# A nanobody against the PurS subunit

The surface covered by the binder lies where a β-sheet of the target runs alongside an α-helix, close to the end of the chain. The target is PurS, a subunit of the purine biosynthesis enzyme phosphoribosylformylglycinamidine synthase, from an unclassified member of Candidatus Margulisiibacteriota. The binder is a nanobody (VHH) of 125 residues.

Target sequence, possibly one domain of the full protein: MIFHVKVYVSIKESVLDPQGKTVNEALHHLGYPTVSKTRIGKYITFDIDSNSQLAAEAQIKEVCEKVLTNPIIETFTYDLSADA

Starting nanobody: QVQLVESGGGVVQTGDSLMLSCTVSGHTSNIDKMGWFRQTPRKQREFVAAISGDGIIRIYGNSVKGRFTVSRDNAKNMVYLRMNSLKPEDTAVYFCAVSTFKHSLSLLEKGYDYWGQGTQVTVSS

The predicted pose of the binder on its target:
């Protein structure tokens, strides 16, 4: 069974986001001074072939924790949907 | 003893958005997964969306993916369903449901222990 996965990765709220800060400063210089707290994250999509929802969740958790994110500084959530 | 009460249903037009809420009360300490199902008069209850206890995992039925978003507020014991780009085929009674088991998200009714009474959503063409 194919599961479609959309992973949303962000820097933890307590951790400085240098890329977000740089973008926010650029926005101020470009005439958008009311924009604040710009944060930059990752959006990662993939399909996974698995025998069950339980098995898919276990594999997605492992892939997200060990490969797709640095769990010291990043958090993730994901959407899961199955093909019929 | 857990009680669920849905709200936010109504009559809207094709293309509109609507947000459903579900308040969970009673013995809520063991609540884990929360979900939404819908039913039309001639069909079995269809899975719509579910969200894990920690909010990390959201699962969607094929007919609503990309249009509907599920979320929860654990401090308030609430679950929400935001429905965008509504179509006439979304017309149904929408039920919220919760599970007291710690297992993977379930697309099936049997994965949920407590059910609300439902709220009607009607989408006009």

Nothing here rests on a binding experiment: every structure and every outcome is a computed prediction. Residues are numbered sequentially along each chain, without an antibody numbering scheme. Each mutant is built on the best design so far, called the incumbent, and compared with it. Changes always refer to the nanobody.

## The CDR2 and CDR3 loops

The first mutant carries Ser106→Arg in CDR3. The starting design cannot be placed reliably on the target, so Ser106 has no known partner. Introducing Ser106→Arg is predicted to leave binding about where it was. The long, positively charged side chain brings no dependable docking arrangement either, and the starting design remains the incumbent.

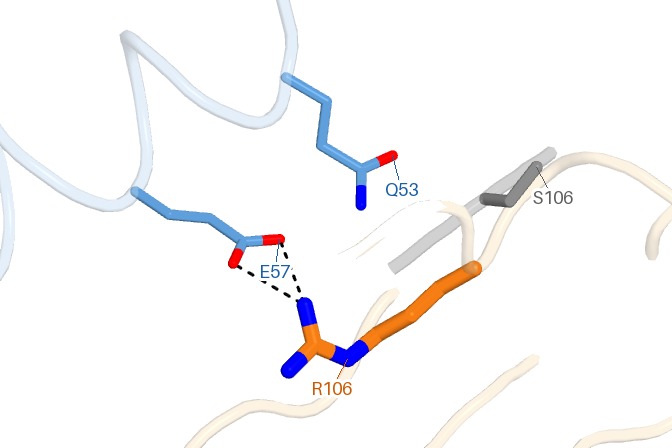
Ser106→Arg near target Gln53 and Glu57, with the old side chain in gray, the new one in orange and target residues in blue. These views use one predicted model apiece and draw its polar contacts as dashes; the text follows the consensus of the predictions, so the two can differ.

Ile57→Lys/Leu107→Arg replaces a hydrophobic residue in CDR2 and another in CDR3 with positive charges. Neither original has contacts that can be assigned. Basically, the pair pushes predicted binding downward. The placement stays uncertain, and this mutant alone cannot show which change is responsible.

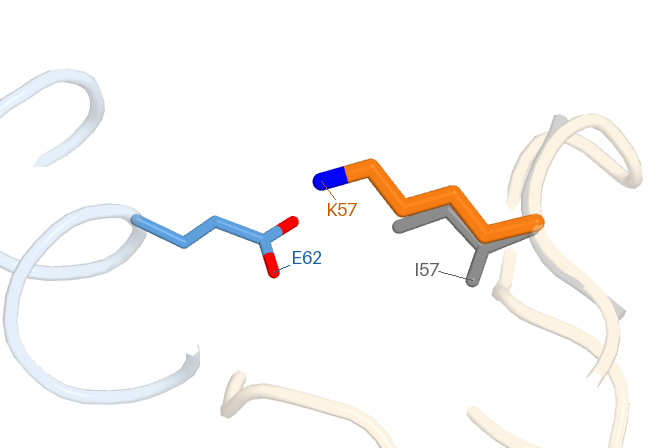
Ile57→Lys with target Glu62, the old binder laid onto the new pose.

Ile57→Lys is then made by itself, again replacing an isoleucine with no established partner. For this change, the prediction is that binding worsens. There is still no trustworthy complex to inspect, but the lysine is evidently enough to cause a decline without the arginine at 107.

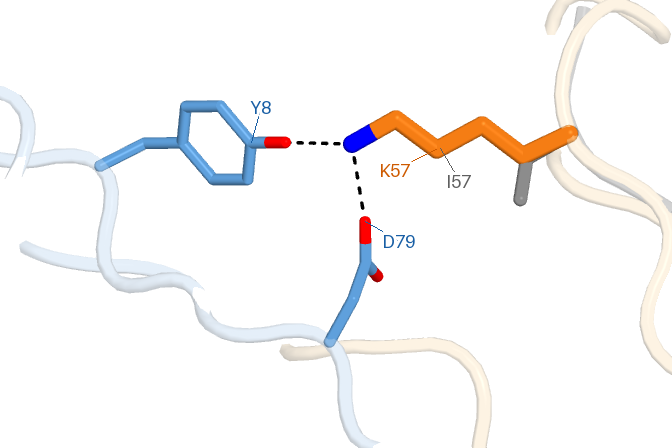
Ile57→Lys with target Tyr8 and Asp79, the old binder laid onto the new pose.

Ile57→Trp keeps the same unplaced residue hydrophobic while making it much larger. Introducing the tryptophan is expected to lower binding. Its broad ring offers plenty of surface to bury, yet no convincing fit emerges, which suggests that extra bulk is not what this position lacks.

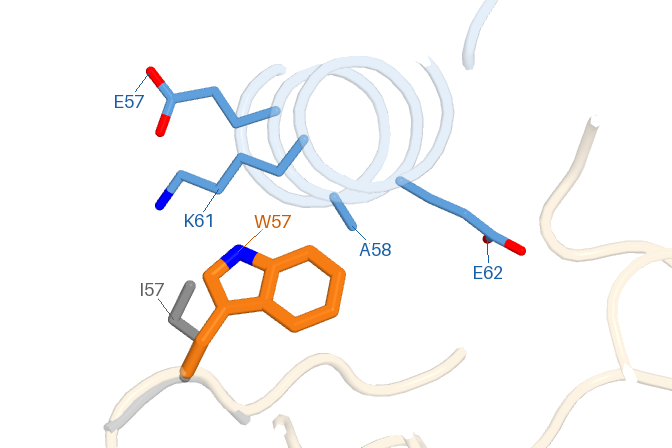
Ile57→Trp with target Glu57, Ala58, Lys61 and Glu62, the old binder laid onto the new pose.

Ile57→Pro acts on the backbone as well as on the side chain of that isoleucine. In the model, it pushes binding downward. Proline restricts the main chain and removes an amide hydrogen, either of which could disturb CDR2, though the docking is too uncertain to confirm this.

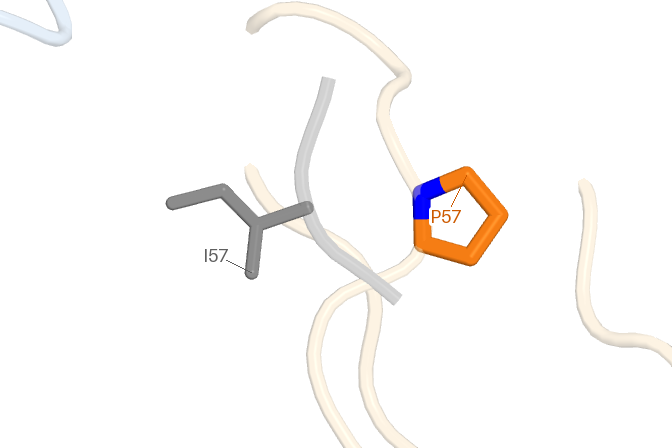
Ile57→Pro, with the old binder laid onto the new pose and no target residue close enough to draw.

Next door, Arg58→Ser shortens and neutralizes a CDR2 residue whose partners are also unknown. The computed consequence is that binding worsens. The mutant finds no definite position on the target, so contacts cannot explain the decline.

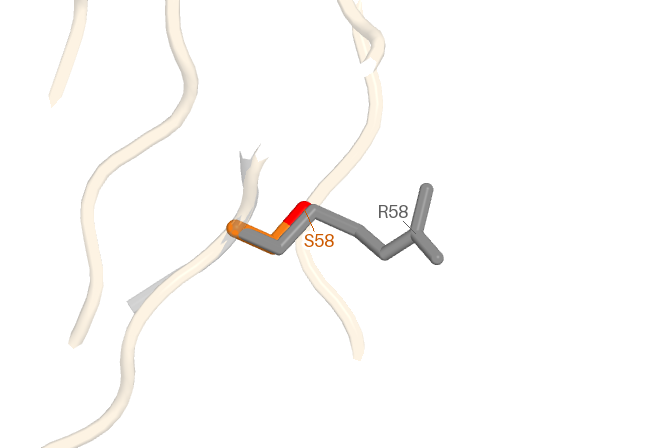
Arg58→Ser, with the old binder laid onto the new pose and no target residue close enough to draw.

Gly111→Glu adds an acidic side chain to CDR3, at a glycine with no assignable contacts. Introducing it is predicted to lower binding, and the complex remains ill defined. Glycine can adopt backbone angles that other residues resist, so an altered loop shape is one possible cause. The starting design is still the incumbent.

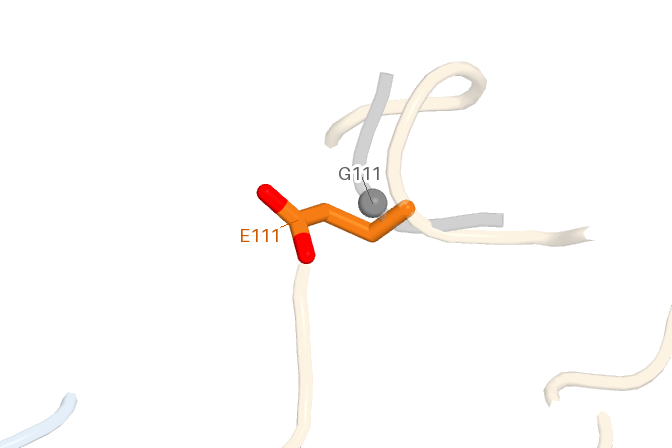
Gly111→Glu, with no target residue close enough to draw.

Ile57→Ser/Leu105→Glu puts a small polar residue in CDR2 and an acidic one in CDR3, replacing hydrophobic residues with no known partners. Together they push predicted binding upward, and this mutant becomes the incumbent. The nanobody now has a credible position on the target. Its Ser57 forms hydrogen bonds with target Glu57 in the helix and target Tyr78 in the strand, and also rests against that tyrosine. Its Glu105 only grazes target Gln53.

A compact hydroxyl side chain plausibly suits the spot between helix and strand better than isoleucine, lysine, tryptophan or proline. Neither change is tested alone, however, so the gain belongs to the pair.

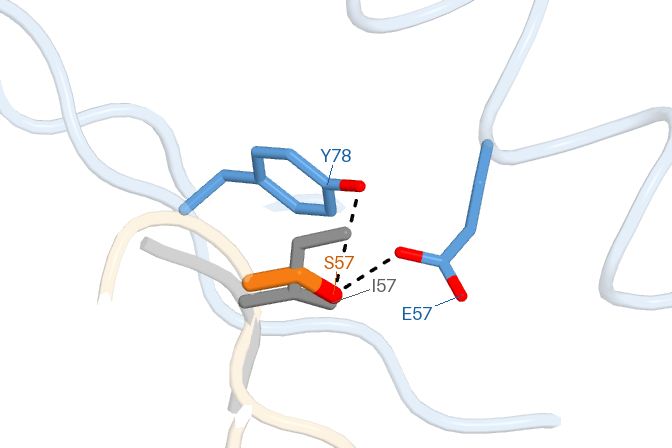
Ile57→Ser with target Glu57 and Tyr78.

## CDR1 and the strand-facing side of CDR2

Asn30→Gly removes a CDR1 side chain that makes no lasting contact with the target. The prediction here is that binding holds. Glycine makes no lasting contact either, as fits a position outside the interface, and the incumbent keeps its asparagine.

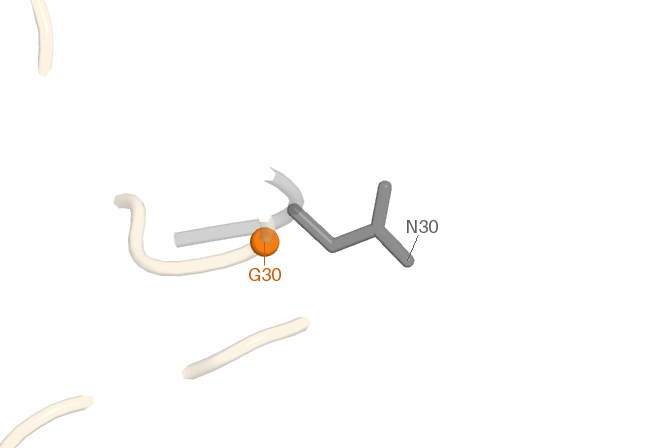
Asn30→Gly, with no target residue close enough to draw.

Ile59→Ala trims a CDR2 residue that lies against target Gln53 on the helix and target Leu80 on the strand. Introducing the alanine is expected to lower binding sharply. The nanobody no longer docks reliably. A methyl group is probably too small to cover the target's leucine, leaving a gap where the isoleucine provided a hydrophobic anchor.

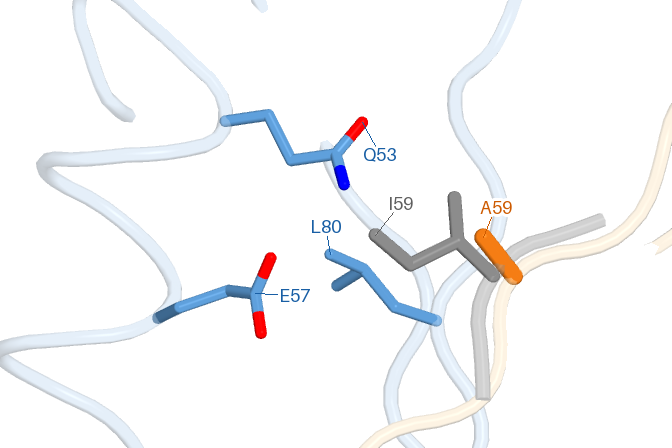
Ile59→Ala with target Gln53, Glu57 and Leu80.

Arg58→Gln/Leu107→Val alters both CDR2 and CDR3. In the incumbent, Arg58 lies along target Asp79 and forms a salt bridge with it, hydrogen-bonds to target Thr77, and pairs its backbone with those of target Tyr78 and Leu80. The nanobody's Leu107 just brushes target Gln53. Basically, the pair pushes computed binding far downward, and the defined placement is lost.

Glutamine can still make backbone hydrogen bonds but cannot supply the positive charge. Loss of the arginine is therefore the likelier cause, in keeping with the earlier Arg58→Ser mutant, although a contribution from Val107 cannot be excluded.

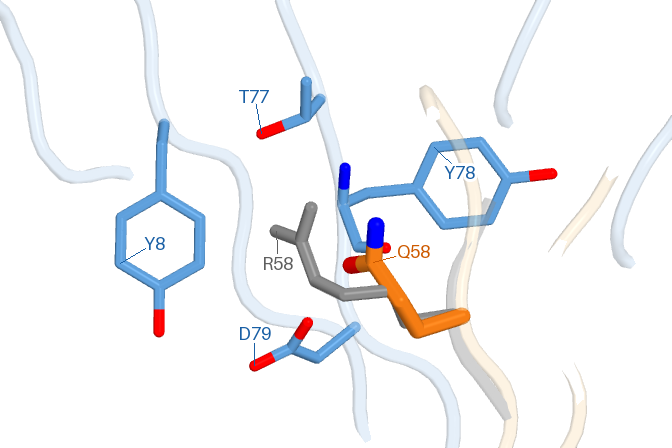
Arg58→Gln with target Tyr8, Thr77, Tyr78 and Asp79, the mutant laid onto the earlier design's pose.

Ser57→Tyr/Leu107→Trp places aromatic rings at the serine that hydrogen-bonds to target Glu57 and Tyr78 and at the leucine that skims target Gln53. For this combination, modelled binding worsens greatly, with no dependable complex left. Tyrosine keeps a hydroxyl but holds it much farther from the backbone, and its ring may crowd the space beside the target's strand. That reading agrees with the other large residues tried at 57, but the effect of Trp107 is not separated from it.

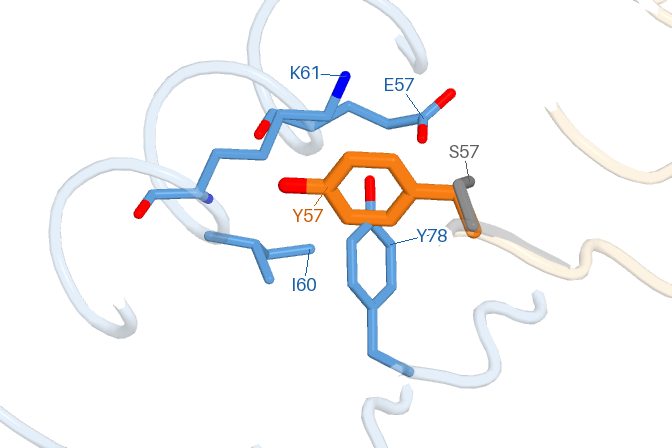
Ser57→Tyr with target Glu57, Ile60, Lys61 and Tyr78, the mutant laid onto the earlier design's pose.

## Contacts along the helix

Ser106→Ala removes the hydroxyl from a CDR3 residue that hydrogen-bonds to target Gln53. Introducing the alanine is predicted to raise binding, and the change is carried forward in a new incumbent. Ala106 hydrogen-bonds to the same glutamine through its backbone, so the hydroxyl appears dispensable. The contacts do not fully explain the gain. Alanine may favor a useful loop shape, or be easier to shield from water.

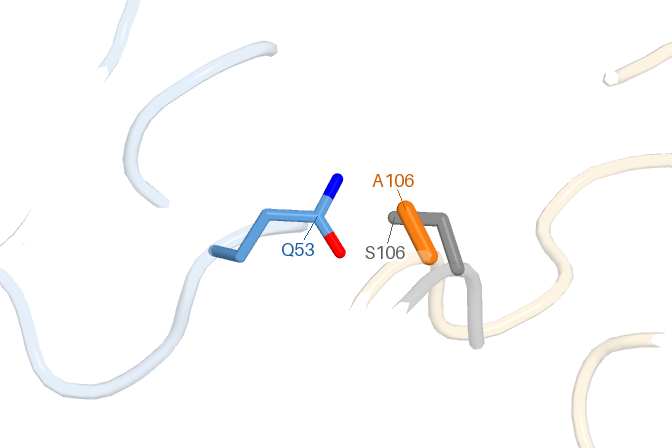
Ser106→Ala with target Gln53.

Ser104→Ala makes the same substitution at a CDR3 residue in only glancing contact with target Gln53 and Leu54. It moves predicted binding essentially nowhere. Alanine keeps the same light touch on both, suggesting that this hydroxyl contributes little. The incumbent retains Ser104.

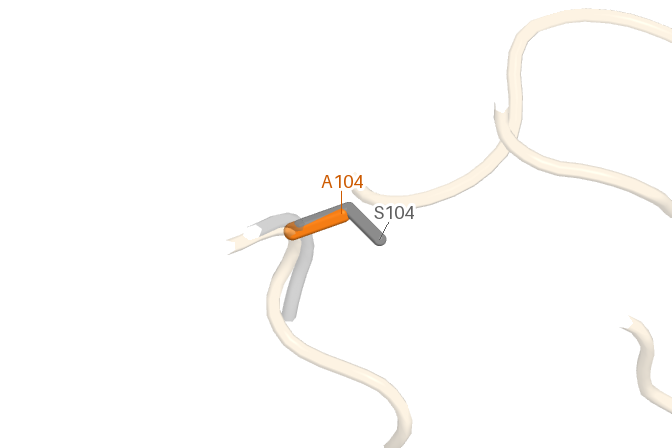
Ser104→Ala, with no target residue close enough to draw.

His103→Tyr enlarges a CDR3 ring that only just reaches target Leu54. The expected consequence is that binding holds. Tyrosine meets the leucine just as lightly, so the bigger ring seems to find no useful extra surface, and the histidine stays.

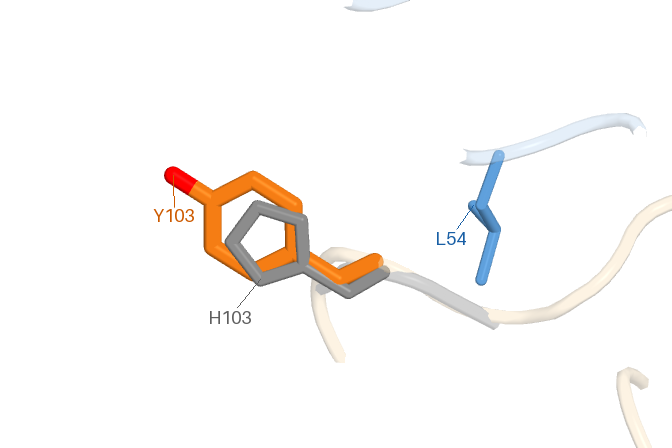
His103→Tyr with target Leu54.

Ile59→Val takes a single carbon from the CDR2 side chain that sits against target Gln53 and Leu80. Introducing the valine is predicted to leave binding intact. It still lies against the target's Leu80, though no longer against Gln53. Set beside the alanine mutant, this suggests that covering the leucine with a branched hydrophobic side chain matters more than reaching the glutamine. The incumbent keeps Ile59.

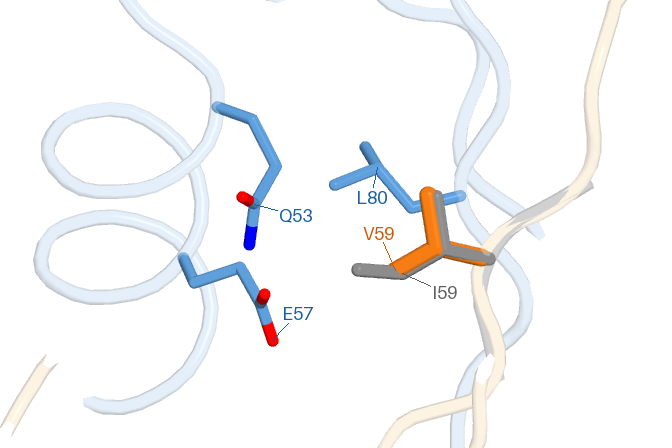
Ile59→Val with target Gln53, Glu57 and Leu80.

Lys33→Tyr replaces a flexible, charged CDR1 residue that has no persistent contact with the target. In the model, the change pushes binding upward, and the mutant takes over as incumbent. Tyr33 hydrogen-bonds to target Glu57, while the nanobody's Ser57 loses its hydrogen bond to target Tyr78. The rigid ring probably holds its hydroxyl within reach of the glutamate more steadily than lysine holds its amine, and the exchange is favorable overall.

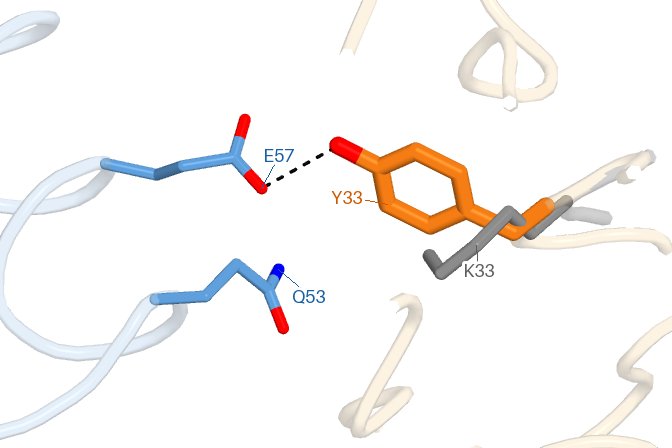
Lys33→Tyr with target Gln53 and Glu57.

Tyr33→Arg puts a positive charge in place of the tyrosine that hydrogen-bonds to target Glu57. Here the prediction is that binding worsens, so Tyr33 is retained. Arg33 does form a salt bridge with that glutamate, and the nanobody's Ser57 regains its hydrogen bond to target Tyr78. These contacts look attractive and do not account for the decline. Since both lysine and arginine fare worse than tyrosine, the cost of immobilizing a long side chain and stripping water from its charge may outweigh the attraction.

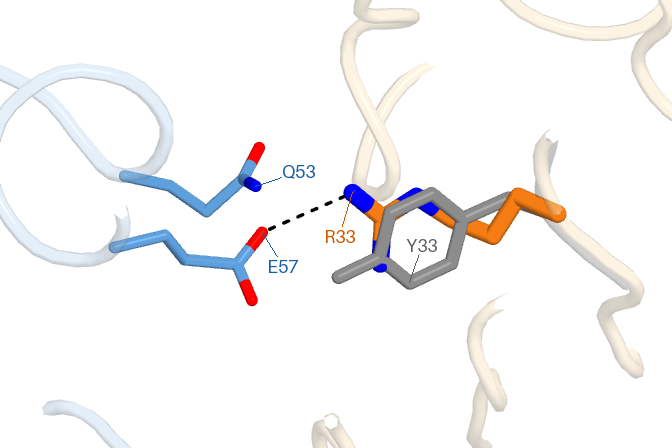
Tyr33→Arg with target Gln53 and Glu57.

## The whole interface

The best design overall carries Lys33→Tyr/Ile57→Ser/Leu105→Glu/Ser106→Ala. It is predicted to bind far better than the starting nanobody, and its interface is modelled with moderate confidence.

Final nanobody: QVQLVESGGGVVQTGDSLMLSCTVSGHTSNIDYMGWFRQTPRKQREFVAAISGDGISRIYGNSVKGRFTVSRDNAKNMVYLRMNSLKPEDTAVYFCAVSTFKHSEALLEKGYDYWGQGTQVTVSS

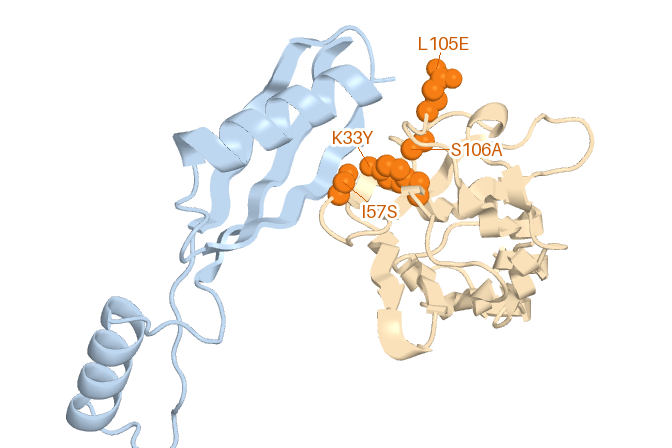
The whole final complex, with the target in pale blue, the binder in pale orange and the side chains that differ from the start as orange spheres.

The predictions favor a binder that pairs with the target's strand while also engaging the neighboring helix. Along the strand, nanobody Ile56, Arg58 and Tyr60 make backbone hydrogen bonds to target Tyr78 and Leu80, as in an extended β-sheet. Ile56 also lies against target Phe76 and Tyr78, and Tyr60 against target Asp79. The framework residues Lys65 and Asn62 continue the contact to target Ser81 and Ala84, respectively. Of these residues, only Arg58 is varied.

In CDR2, the favored side chains are a small polar serine at 57, an arginine at 58 to meet target Asp79 and Thr77, and isoleucine or valine at 59 to cover target Leu80. The evidence for serine comes together with Glu105 in CDR3.

On the helix, the models prefer the neutral hydrogen-bond donors Tyr33 and Ser57 as partners for target Glu57. Alanine is favored at nanobody position 106, where the backbone reaches target Gln53. The nanobody's Leu107 and His103 rest against target Gln53 and Leu54, respectively, and the substitutions tried at its positions 30, 103 and 104 make little difference.

The predictions argue against large residues or proline at binder position 57, giving up the arginine at 58, shrinking 59 to alanine and, in the starting design at least, glutamate at 111. They also argue against choosing a positive residue at 33 merely because the target offers a glutamate nearby.